Q: A tryptophan on a target loop sits where the antibody's heavy and light chains meet. How do substitutions across this site affect binding?

The target is a bacterial phosphotyrosine protein phosphatase: MKKVLMVCSGNLDRSPTAAMVLAEMCAPMWVASAGTERWAKNKVTQELLEEADIICVMEDAHHRHIHKQFGPEHASKVVVLDVPDNYVCWDADLVRILKPKIRAALGLPTSQ

The starting antibody Fv is: VH: QITLKESGPTLVKPTQTLTLTCTFSGFSLSNGYVYPSWIRQPPGKALEWLASIIWQDKKAYNPSLKSRLTVTKDTSKNQVVLTMTNMDPVDTATYYCARRAPGALDYWGQGTLVTVSS VL: DIQMTQSPSSLSTSVGDRVTITCRASQDIVDDLAWYQQKPGKAPKLLIYDASILQSGVASRFSGSGSGTDFTFTISSLQPEDVATYFCQQSLGARLTFGQGTKLEIK

A model of the two together, with the target as the first chain:
């Protein structure tokens, strides 16, 4: 069972939604969400980055932030989902975009 | 064995507030991967989702009823409470609590019929 | 919001027949579609989730298929105990919506 960390900026909309989507696909699973901003609800920490087997970030800027603040050692675990900051938490439009991207990032089967 | 049981009044007068409690057995509401949910079904009609408590204790409500609904969780009692204000005869239905787990509502309570009339 | 339309609204057929019920979503719901069986006076029972995955303990004569907006539920060989109303339900995002139901009867 892989340990997955979902990362966006504020940890309000995209990364919590991504964590919920994954948990619904593959529960029980270790999944957490965090944000890169100083005011994020749950901040990215070295401990979270080390615990994760895969780190899914919403944008390349989050990848660059992790590299800058925590060094390059996590780079091989990072996958950029490329999901813009246009959505409200657990909105159907956000889930629709996230689900195939998370499946691809984690090598999960489609339900066909 | 997982079981869910609804409790509360079966008769409510128009304009009154309905309060229903769902008691969960066989799993803990502190589990972050399942979402307590409320659904109703008017006699002979389709199911209608009302509310859920979702990841990180966020609340989700049916938009057409949102101003009338409040859902809360008491993890220490393993209970979820639904409050619905300003009841009307059209709100007469069987009210179910259910558990939203991966993909669907996998466990349901037996339901409680709530009749709204003078 | 995402509306679910079932077809047919009722169906009468014989024991042993193949039964097909369809559900159409007003928007792409990927594979977030469940099927339930409900008998009179009882709560719904989950049969299928994620469009095609059979719930544990459910008979193998039940199956589901589809993705996007068009979904199909099949009973390969109707049994007397399958007389019930069947509902589809979408779970894309936080808001859930149900189809109006299909009442299945035996001739």
């Amino acid at each position: 069972m892989k340990k997955v960390l979902m990362v966006c900026s504020g940890n309000l909309d995209r990364s919590p939604t991504a964590a919920m989507v994954l948990a619904e696909m593959c529960a029980p699973m270790w999944v957490a969400s965090a944000g890169t901003e100083r005011w994020a609800k749950n901040k990215v920490t070295q401990e979270l980055l080390e615990e994760a087997d895969i780190i899914c970030v919403m944008e390349d800027a989050h990848h660059r932030h992790i590299h800058k603040q925590f060094g390059p050692e996590h780079a091989s675990k990072v996958v950029v989902l490329d999901v813009p900051d246009n959505y409200v938490c657990w909105d159907a439009d956000l889930v629709r975009i996230l689900k195939p991207k998370i499946r691809a990032a984690l090598g999960l089967p489609t339900s066909q | 064995q997982i079981t869910l049981k609804e409790s509360g009044p079966t008769l409510v007068k128009p304009t009154q507030t309905l309060t229903l409690t769902c008691t969960f057995s066989g799993f803990s509401l502190s589990n972050g991967y399942v979402y307590p949910s409320w659904i109703r079904q008017p006699p002979g009609k389709a199911l209608e989702w009302l509310a859920s408590i979702i990841w990180q204790d966020k609340k989700a409500y049916n938009p057409s009823l949102k101003s009338r609904l409040t859902v809360t969780k008491d993890t220490s009692k393993n209970q979820v409470v639904l409050t619905m204000t300003n009841m009307d005869p059209v709100d007469t239905a069987t009210y179910y609590c259910a558990r939203r787990a991966p993909g669907a509502l996998d466990y349901w309570g037996q339901g409680t019929l709530v009749t709204v009339s003078s | 919001d995402i509306q679910m339309t079932q077809s047919p609204s009722s169906l009468s057929t014989s024991v042993g027949d193949r039964v097909t019920i369809t559900c159409r979503a007003s928007q792409d719901i990927v594979d977030d579609l469940a099927w339930y069986q409900q008998k009179p006076g009882k709560a719904p029972k989950l049969l299928i989730y994620d469009a095609s995955i059979l719930q544990s303990g459910v008979a193998s004569r039940f199956s589901g298929s589809g993705s996007g907006t068009d979904f199909t539920f099949t009973i390969s060989s109707l049994q007397p105990e399958d007389v019930a109303t069947y509902f589809c339900q979408q779970s894309l995002g936080a808001r859930l919506t149900f189809g109006q139901g299909t009442k299945l009867e035996i001739k």

A: Each change is judged from a computer model of the interface, so structures and outcomes alike are predicted, not measured. That tryptophan is target Trp90, flanked by one helix carrying Met20 and Glu24 and another carrying Val95, Arg96 and Lys99. Numbering runs sequentially along each chain, without an antibody scheme. Every design is compared with the parent sequence, meaning the best so far.

Q: Does the design with light-chain Gln27→Trp and Asp32→Gln outperform the starting sequence at binding?

A: No, it is predicted to underperform badly. In the parent, these CDR-L1 residues meet two basic target side chains: Gln27 hydrogen-bonds to Arg96, and Asp32 forms a salt bridge with Lys99. The variant cannot be placed reliably on the target. Lost charge pairing may matter, but neither substitution is isolated.

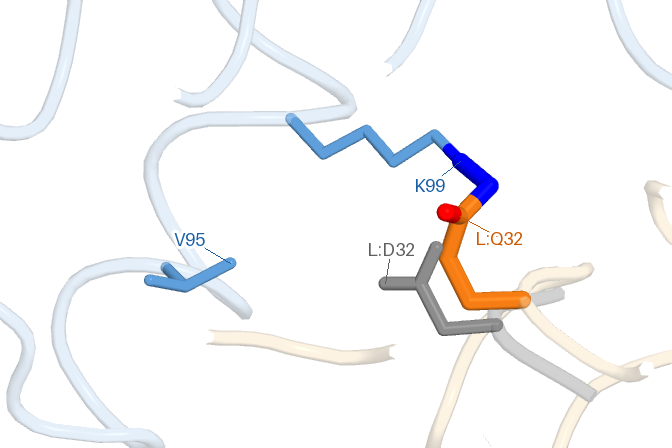
Light-chain Asp32→Gln, with the old side chain gray, the new one orange, and target Val95 and Lys99 blue. Here and below, any dashes link polar atoms that lie close in one sampled model; the text counts only contacts that most of the models share.

Q: Tell me if heavy-chain Gln56→Leu compromises binding.

A: No, predicted binding is intact. In CDR-H2, glutamine only grazes target Lys41, whereas leucine rests against target Pro16. A close approach of like charges, heavy-chain Lys58 and target Lys41, also disappears. Neither change yields a net gain, so glutamine stays.

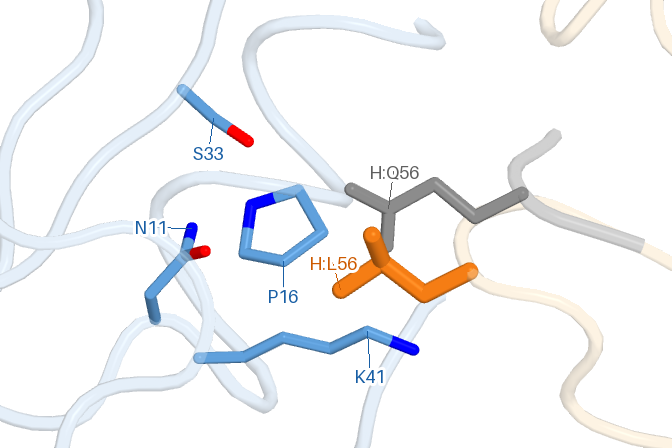
Heavy-chain Gln56→Leu with target Asn11, Pro16, Ser33 and Lys41.

Q: Does heavy-chain Tyr33→Trp improve binding to the target?

A: No, it's modelled as roughly neutral. This CDR-H1 tyrosine touches target Ala23 and Met29 and hydrogen-bonds to the Met29 backbone. Tryptophan keeps Ala23 and exchanges the rest for target Pro28 and Val31, apparently an even trade. The parent is unchanged.

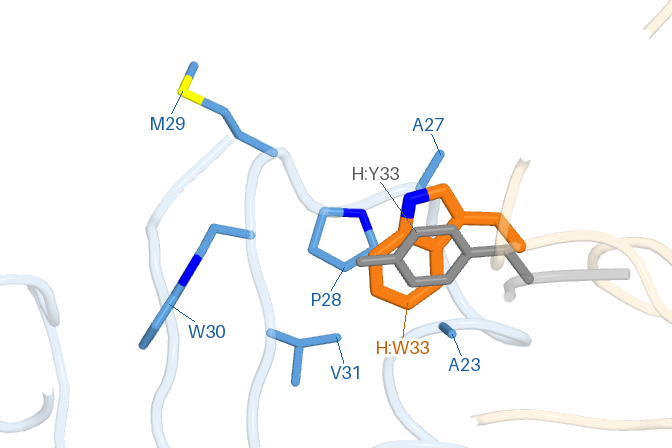
Heavy-chain Tyr33→Trp with target Ala23, Pro28, Met29 and Val31.

Q: Any binding penalty from light-chain Asp32→Trp?

A: Yes, a large predicted penalty. A bulky neutral ring replaces the carboxylate that pairs with target Lys99, and no dependable binding arrangement emerges. This single substitution shows that the position is sensitive, though lost charge and added bulk could both contribute.

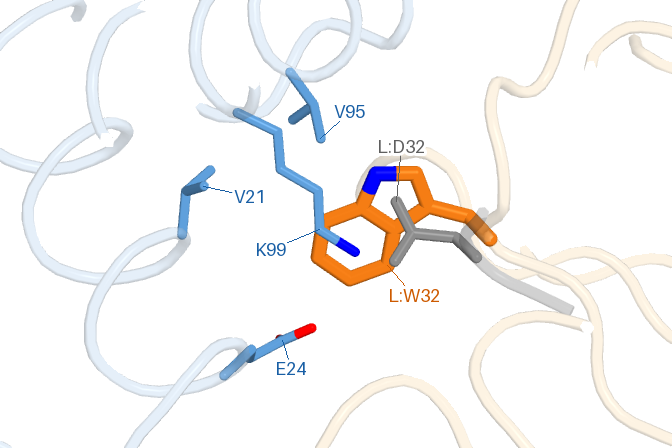
Light-chain Asp32→Trp with target Glu24, Val95 and Lys99.

Q: Does the antibody bind better with light-chain Asp28→Thr and Ser91→Asp?

A: No, it is expected to bind far worse. Asp28 in CDR-L1 lies against target Arg96 and makes a backbone hydrogen bond to it, while Ser91 in CDR-L3 brushes target Glu24. An aspartate near that glutamate might be repelled, but the variant's placement is uncertain and either substitution could be responsible.

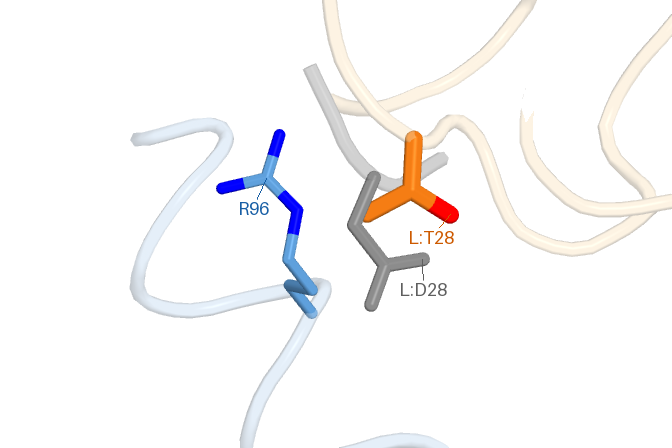
Light-chain Asp28→Thr with target Arg96.

Q: Does the design with heavy-chain Ile54→Tyr and light-chain Leu92→Val outperform the parent sequence?

A: No, its computed binding falls far short. Ile54 in CDR-H2 leans on target Trp90, and Leu92 in CDR-L3 covers target Ala92, Val95 and Arg96. Enlarging one side chain and shortening the other could spoil either fit, and the model offers no trustworthy complex to show which.

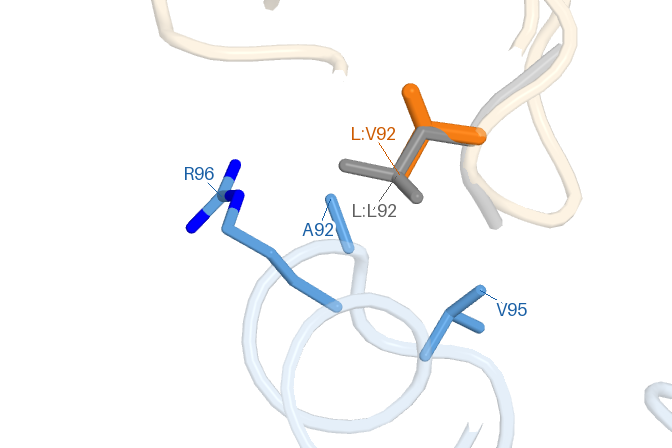
Light-chain Leu92→Val with target Ala92, Val95 and Arg96.

Q: Tell me if light-chain Ser52→Leu compromises binding.

A: No, binding is predicted to hold steady. In CDR-L2, leucine turns a glancing contact with target Ser111 into a fuller one. That residue lies near the end of the target chain, where extra contact may be worth little. Serine stays.

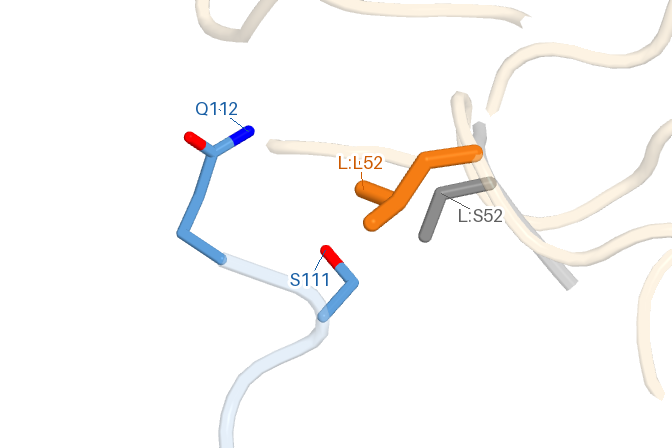
Light-chain Ser52→Leu with target Ser111 and Gln112.

Q: Does heavy-chain Tyr33→Phe improve binding?

A: Yes, predicted binding improves, and Phe33 joins the parent sequence. Removing the hydroxyl gives up the hydrogen bond to target Met29, and the ring now nestles among target Met20, Ala23 and Val31. Elsewhere, light-chain Val30 loses touch with target Arg96. This nonpolar patch seems to prefer a plain ring to either the more polar tyrosine or the larger tryptophan.

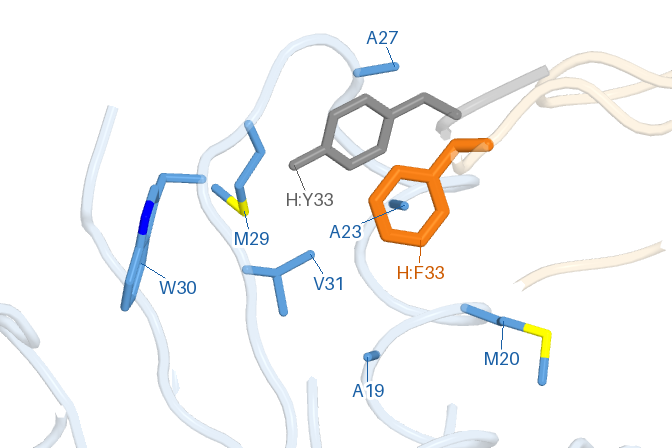
Heavy-chain Tyr33→Phe with target Met20, Ala23, Met29 and Val31.

Q: Any binding penalty from light-chain Leu92→Arg with Gly93→Lys?

A: Yes, the computed penalty is severe. The leucine sits against target Ala92, Val95 and Arg96, and the glycine skims the surface around target Trp90 and Asp91. Two long, positive side chains could crowd this spot or repel target Arg96 and Lys99, although their actual contacts cannot be modelled with confidence.

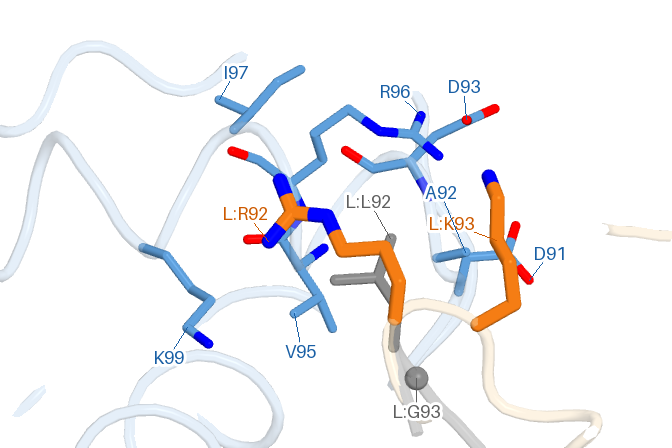
Light-chain Leu92→Arg and Gly93→Lys, overlaid on the parent's pose, with target Asp91, Ala92, Val95, Arg96 and Lys99.

Q: Does the antibody bind better with light-chain Leu92→Phe alone?

A: No, far worse in the prediction. Leucine's fit against target Ala92, Val95 and Arg96 gives way to an uncertain complex. Phenylalanine is also hydrophobic, so the likely difficulty is size or shape: a broad, rigid ring may not fit where a branched chain does.

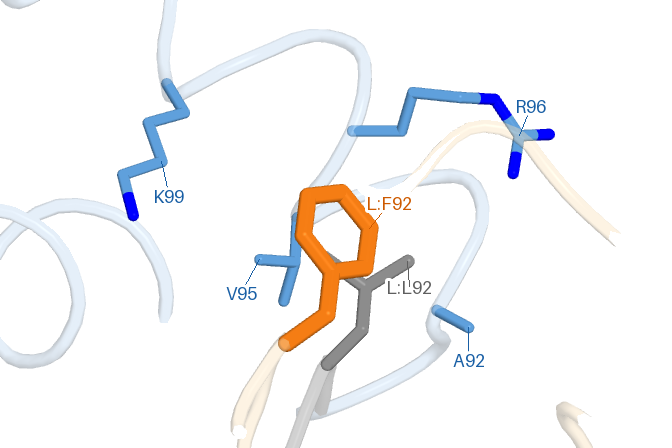
Light-chain Leu92→Phe with target Ala92, Val95, Arg96 and Lys99.

Q: Does the design with heavy-chain Arg100→Ala and light-chain Leu92→Ile outperform the parent?

A: No, it is predicted to underperform by a wide margin. Arg100 in CDR-H3 forms a salt bridge with target Glu24 and lies against target Trp90, and alanine has neither its charge nor its reach. Isoleucine moves leucine's branch closer to the backbone. No reliable complex results, and the two effects cannot be separated.

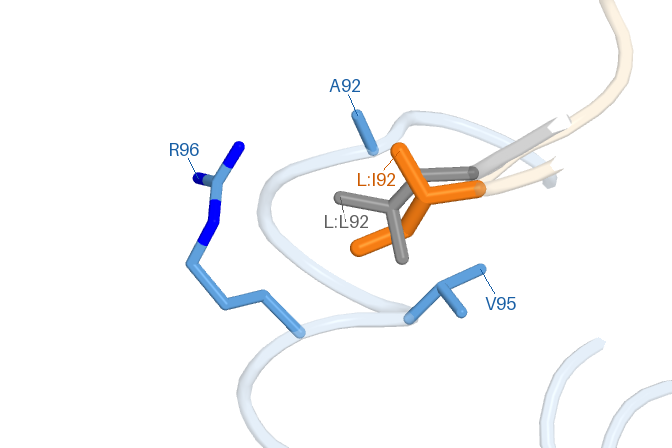
Light-chain Leu92→Ile with target Ala92, Val95 and Arg96.

Q: Tell me if heavy-chain Trp55→Thr with light-chain Gly93→Leu compromises binding.

A: Yes, modelled binding is heavily compromised. Trp55 in CDR-H2 spreads across target Pro16, Ala19, Met20 and Ser33. Threonine probably covers much less, while leucine adds bulk near target Trp90 where glycine has no side chain. Both explanations are tentative, since the variant's position on the target is unresolved.

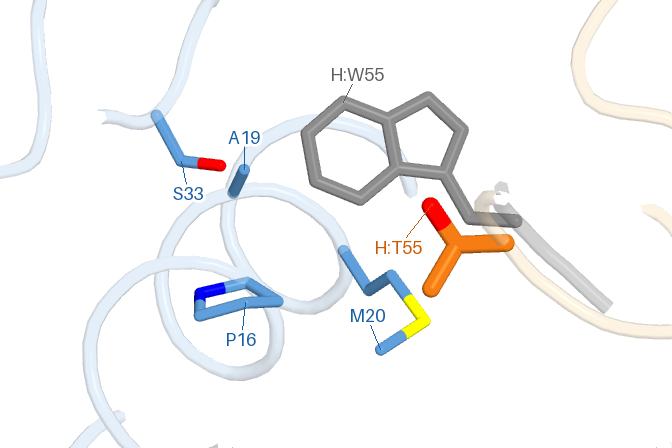
Heavy-chain Trp55→Thr, overlaid on the parent's pose, with target Pro16, Ala19, Met20 and Ser33.

Q: Does heavy-chain Pro102→Leu improve binding to the target?

A: Yes, it is predicted to, and Leu102 is carried forward alongside Phe33. In the parent, this CDR-H3 proline contacts only target Glu24. Leucine reaches target Ala27 too, and neighbouring heavy-chain Gly103 gains a backbone hydrogen bond to Glu24. Removing proline's ring may free the loop to make that bond.

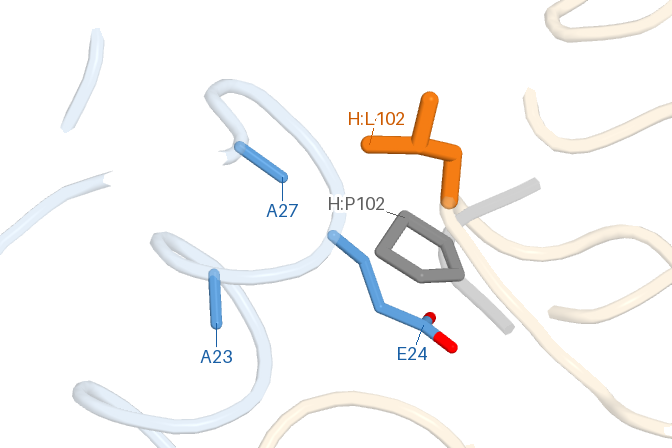
Heavy-chain Pro102→Leu with target Ala23, Glu24 and Ala27.

Q: Any binding penalty from heavy-chain Trp55→Tyr with light-chain Ser91→Tyr?

A: None; it's a predicted bonus, and both enter the parent sequence. Tyr55 gives up target Ala32 but still covers Pro16, Ala19, Met20 and Ser33, adding hydrogen bonds to the side chain and backbone of Ser33. Next door, heavy-chain Gln56 gains hydrogen bonds to target Asn11 and Lys41 and contact with Pro16.

Light-chain Tyr91, like serine, hardly meets target Glu24. Light-chain Asp31 loses its salt bridge to target Arg103, Asp32 sits less snugly against target Lys99, and Leu92 leaves target Arg96. The contacts suggest that Tyr55 suits a nonpolar patch with a polar rim, but the gain belongs to the pair.

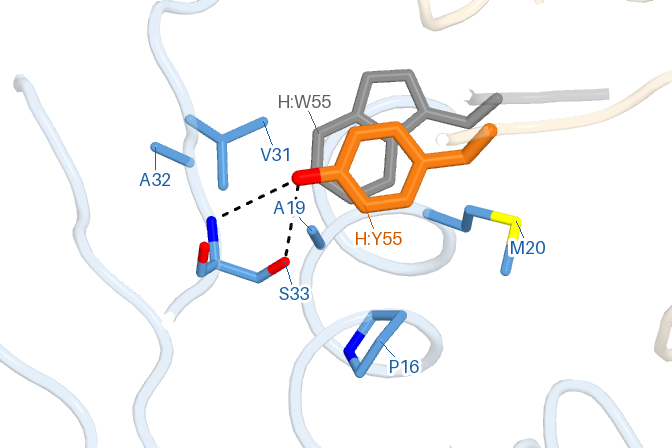
Heavy-chain Trp55→Tyr with target Pro16, Ala19, Met20, Ala32 and Ser33.

Q: Does the antibody bind better with light-chain Leu92→Ala?

A: No, predicted binding is much worse. Alanine scarcely reaches target Ala92 and Val95, which leucine covers. Light-chain Asp28 also swaps its backbone hydrogen bond to target Arg96 for simple contact. A lone methyl group probably leaves this hydrophobic spot underfilled.

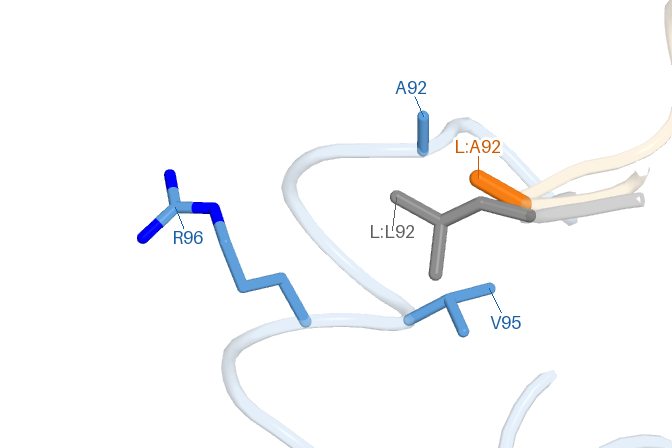
Light-chain Leu92→Ala with target Ala92, Val95 and Arg96.

Q: Does the light-chain Leu92→Gly design outperform the parent sequence?

A: No, it is computed to underperform sharply. Contact with target Ala92 and Val95 again fades, and hydrogen bonds vanish between light-chain Asp28 and target Arg96 and between heavy-chain Lys58 and target Leu12. Light-chain Asp28 and Val30 settle against Arg96, and Asp31 regains its salt bridge to target Arg103, but these apparently cannot replace the leucine.

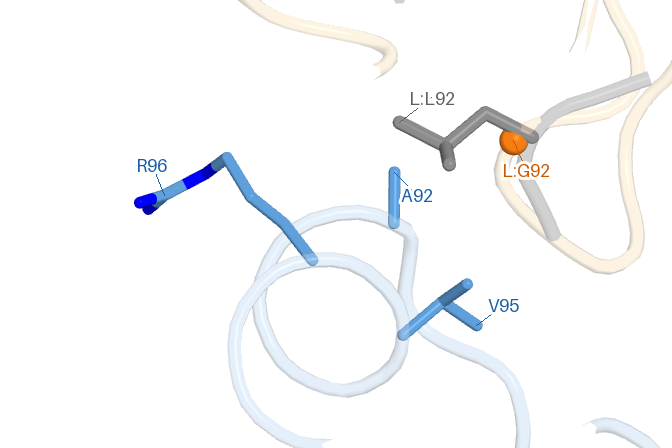
Light-chain Leu92→Gly with target Ala92, Val95 and Arg96.

Q: Tell me if light-chain Ala94→Gly compromises binding.

A: No, binding is expected to stay about the same. This CDR-L3 position loses its side-chain contact with target Trp90 but keeps the hydrogen bond between their backbones, suggesting that the methyl group adds little. The parent retains alanine.

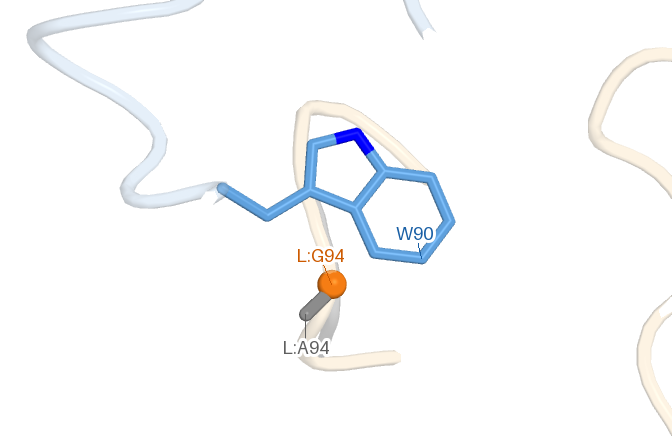
Light-chain Ala94→Gly with target Trp90.

Q: Which design ranks best overall?

A: The one with heavy-chain Tyr33→Phe, Trp55→Tyr and Pro102→Leu plus light-chain Ser91→Tyr. Its predicted binding is far better than the starting sequence's, and its interface is modelled with confidence.

Its sequence is: VH: QITLKESGPTLVKPTQTLTLTCTFSGFSLSNGFVYPSWIRQPPGKALEWLASIIYQDKKAYNPSLKSRLTVTKDTSKNQVVLTMTNMDPVDTATYYCARRALGALDYWGQGTLVTVSS VL: DIQMTQSPSSLSTSVGDRVTITCRASQDIVDDLAWYQQKPGKAPKLLIYDASILQSGVASRFSGSGSGTDFTFTISSLQPEDVATYFCQQYLGARLTFGQGTKLEIK

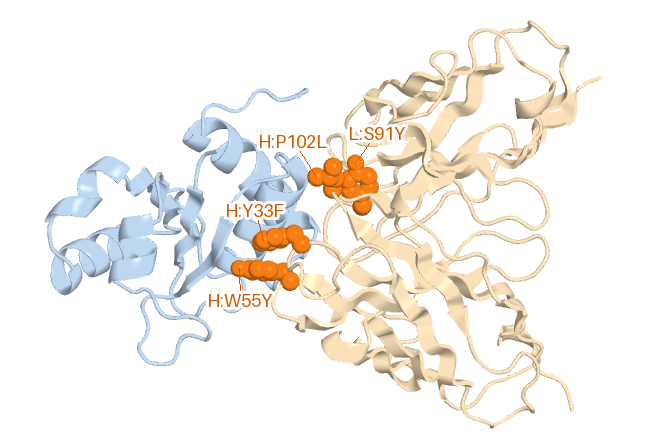
The whole final complex, with the target pale blue, the antibody pale orange, and side chains that differ from the start as orange spheres.

Q: What does this target want from a binder?

A: The predictions favor nonpolar cover along the target helix from Pro16 to Glu24, with phenylalanine at heavy-chain 33 and leucine at heavy-chain 102. At heavy-chain 55 they point to an aromatic ring that can hydrogen-bond to target Ser33, though that evidence comes from paired substitutions. Heavy-chain Tyr35, Ile54 and Arg100 surround target Trp90, with Arg100 also pairing with target Glu24, but their individual worth is untested.

On the light chain, the predictions favor leucine at 92 against target Ala92 and Val95, aspartate at 32 opposite target Lys99, and alanine or glycine at 94, whose backbone bonds to target Trp90. Leucine at heavy-chain 56 or light-chain 52 brings no computed benefit. The clearest things to avoid are replacing light-chain Asp32 with neutral bulk and either shrinking light-chain Leu92 or swapping it for an aromatic ring.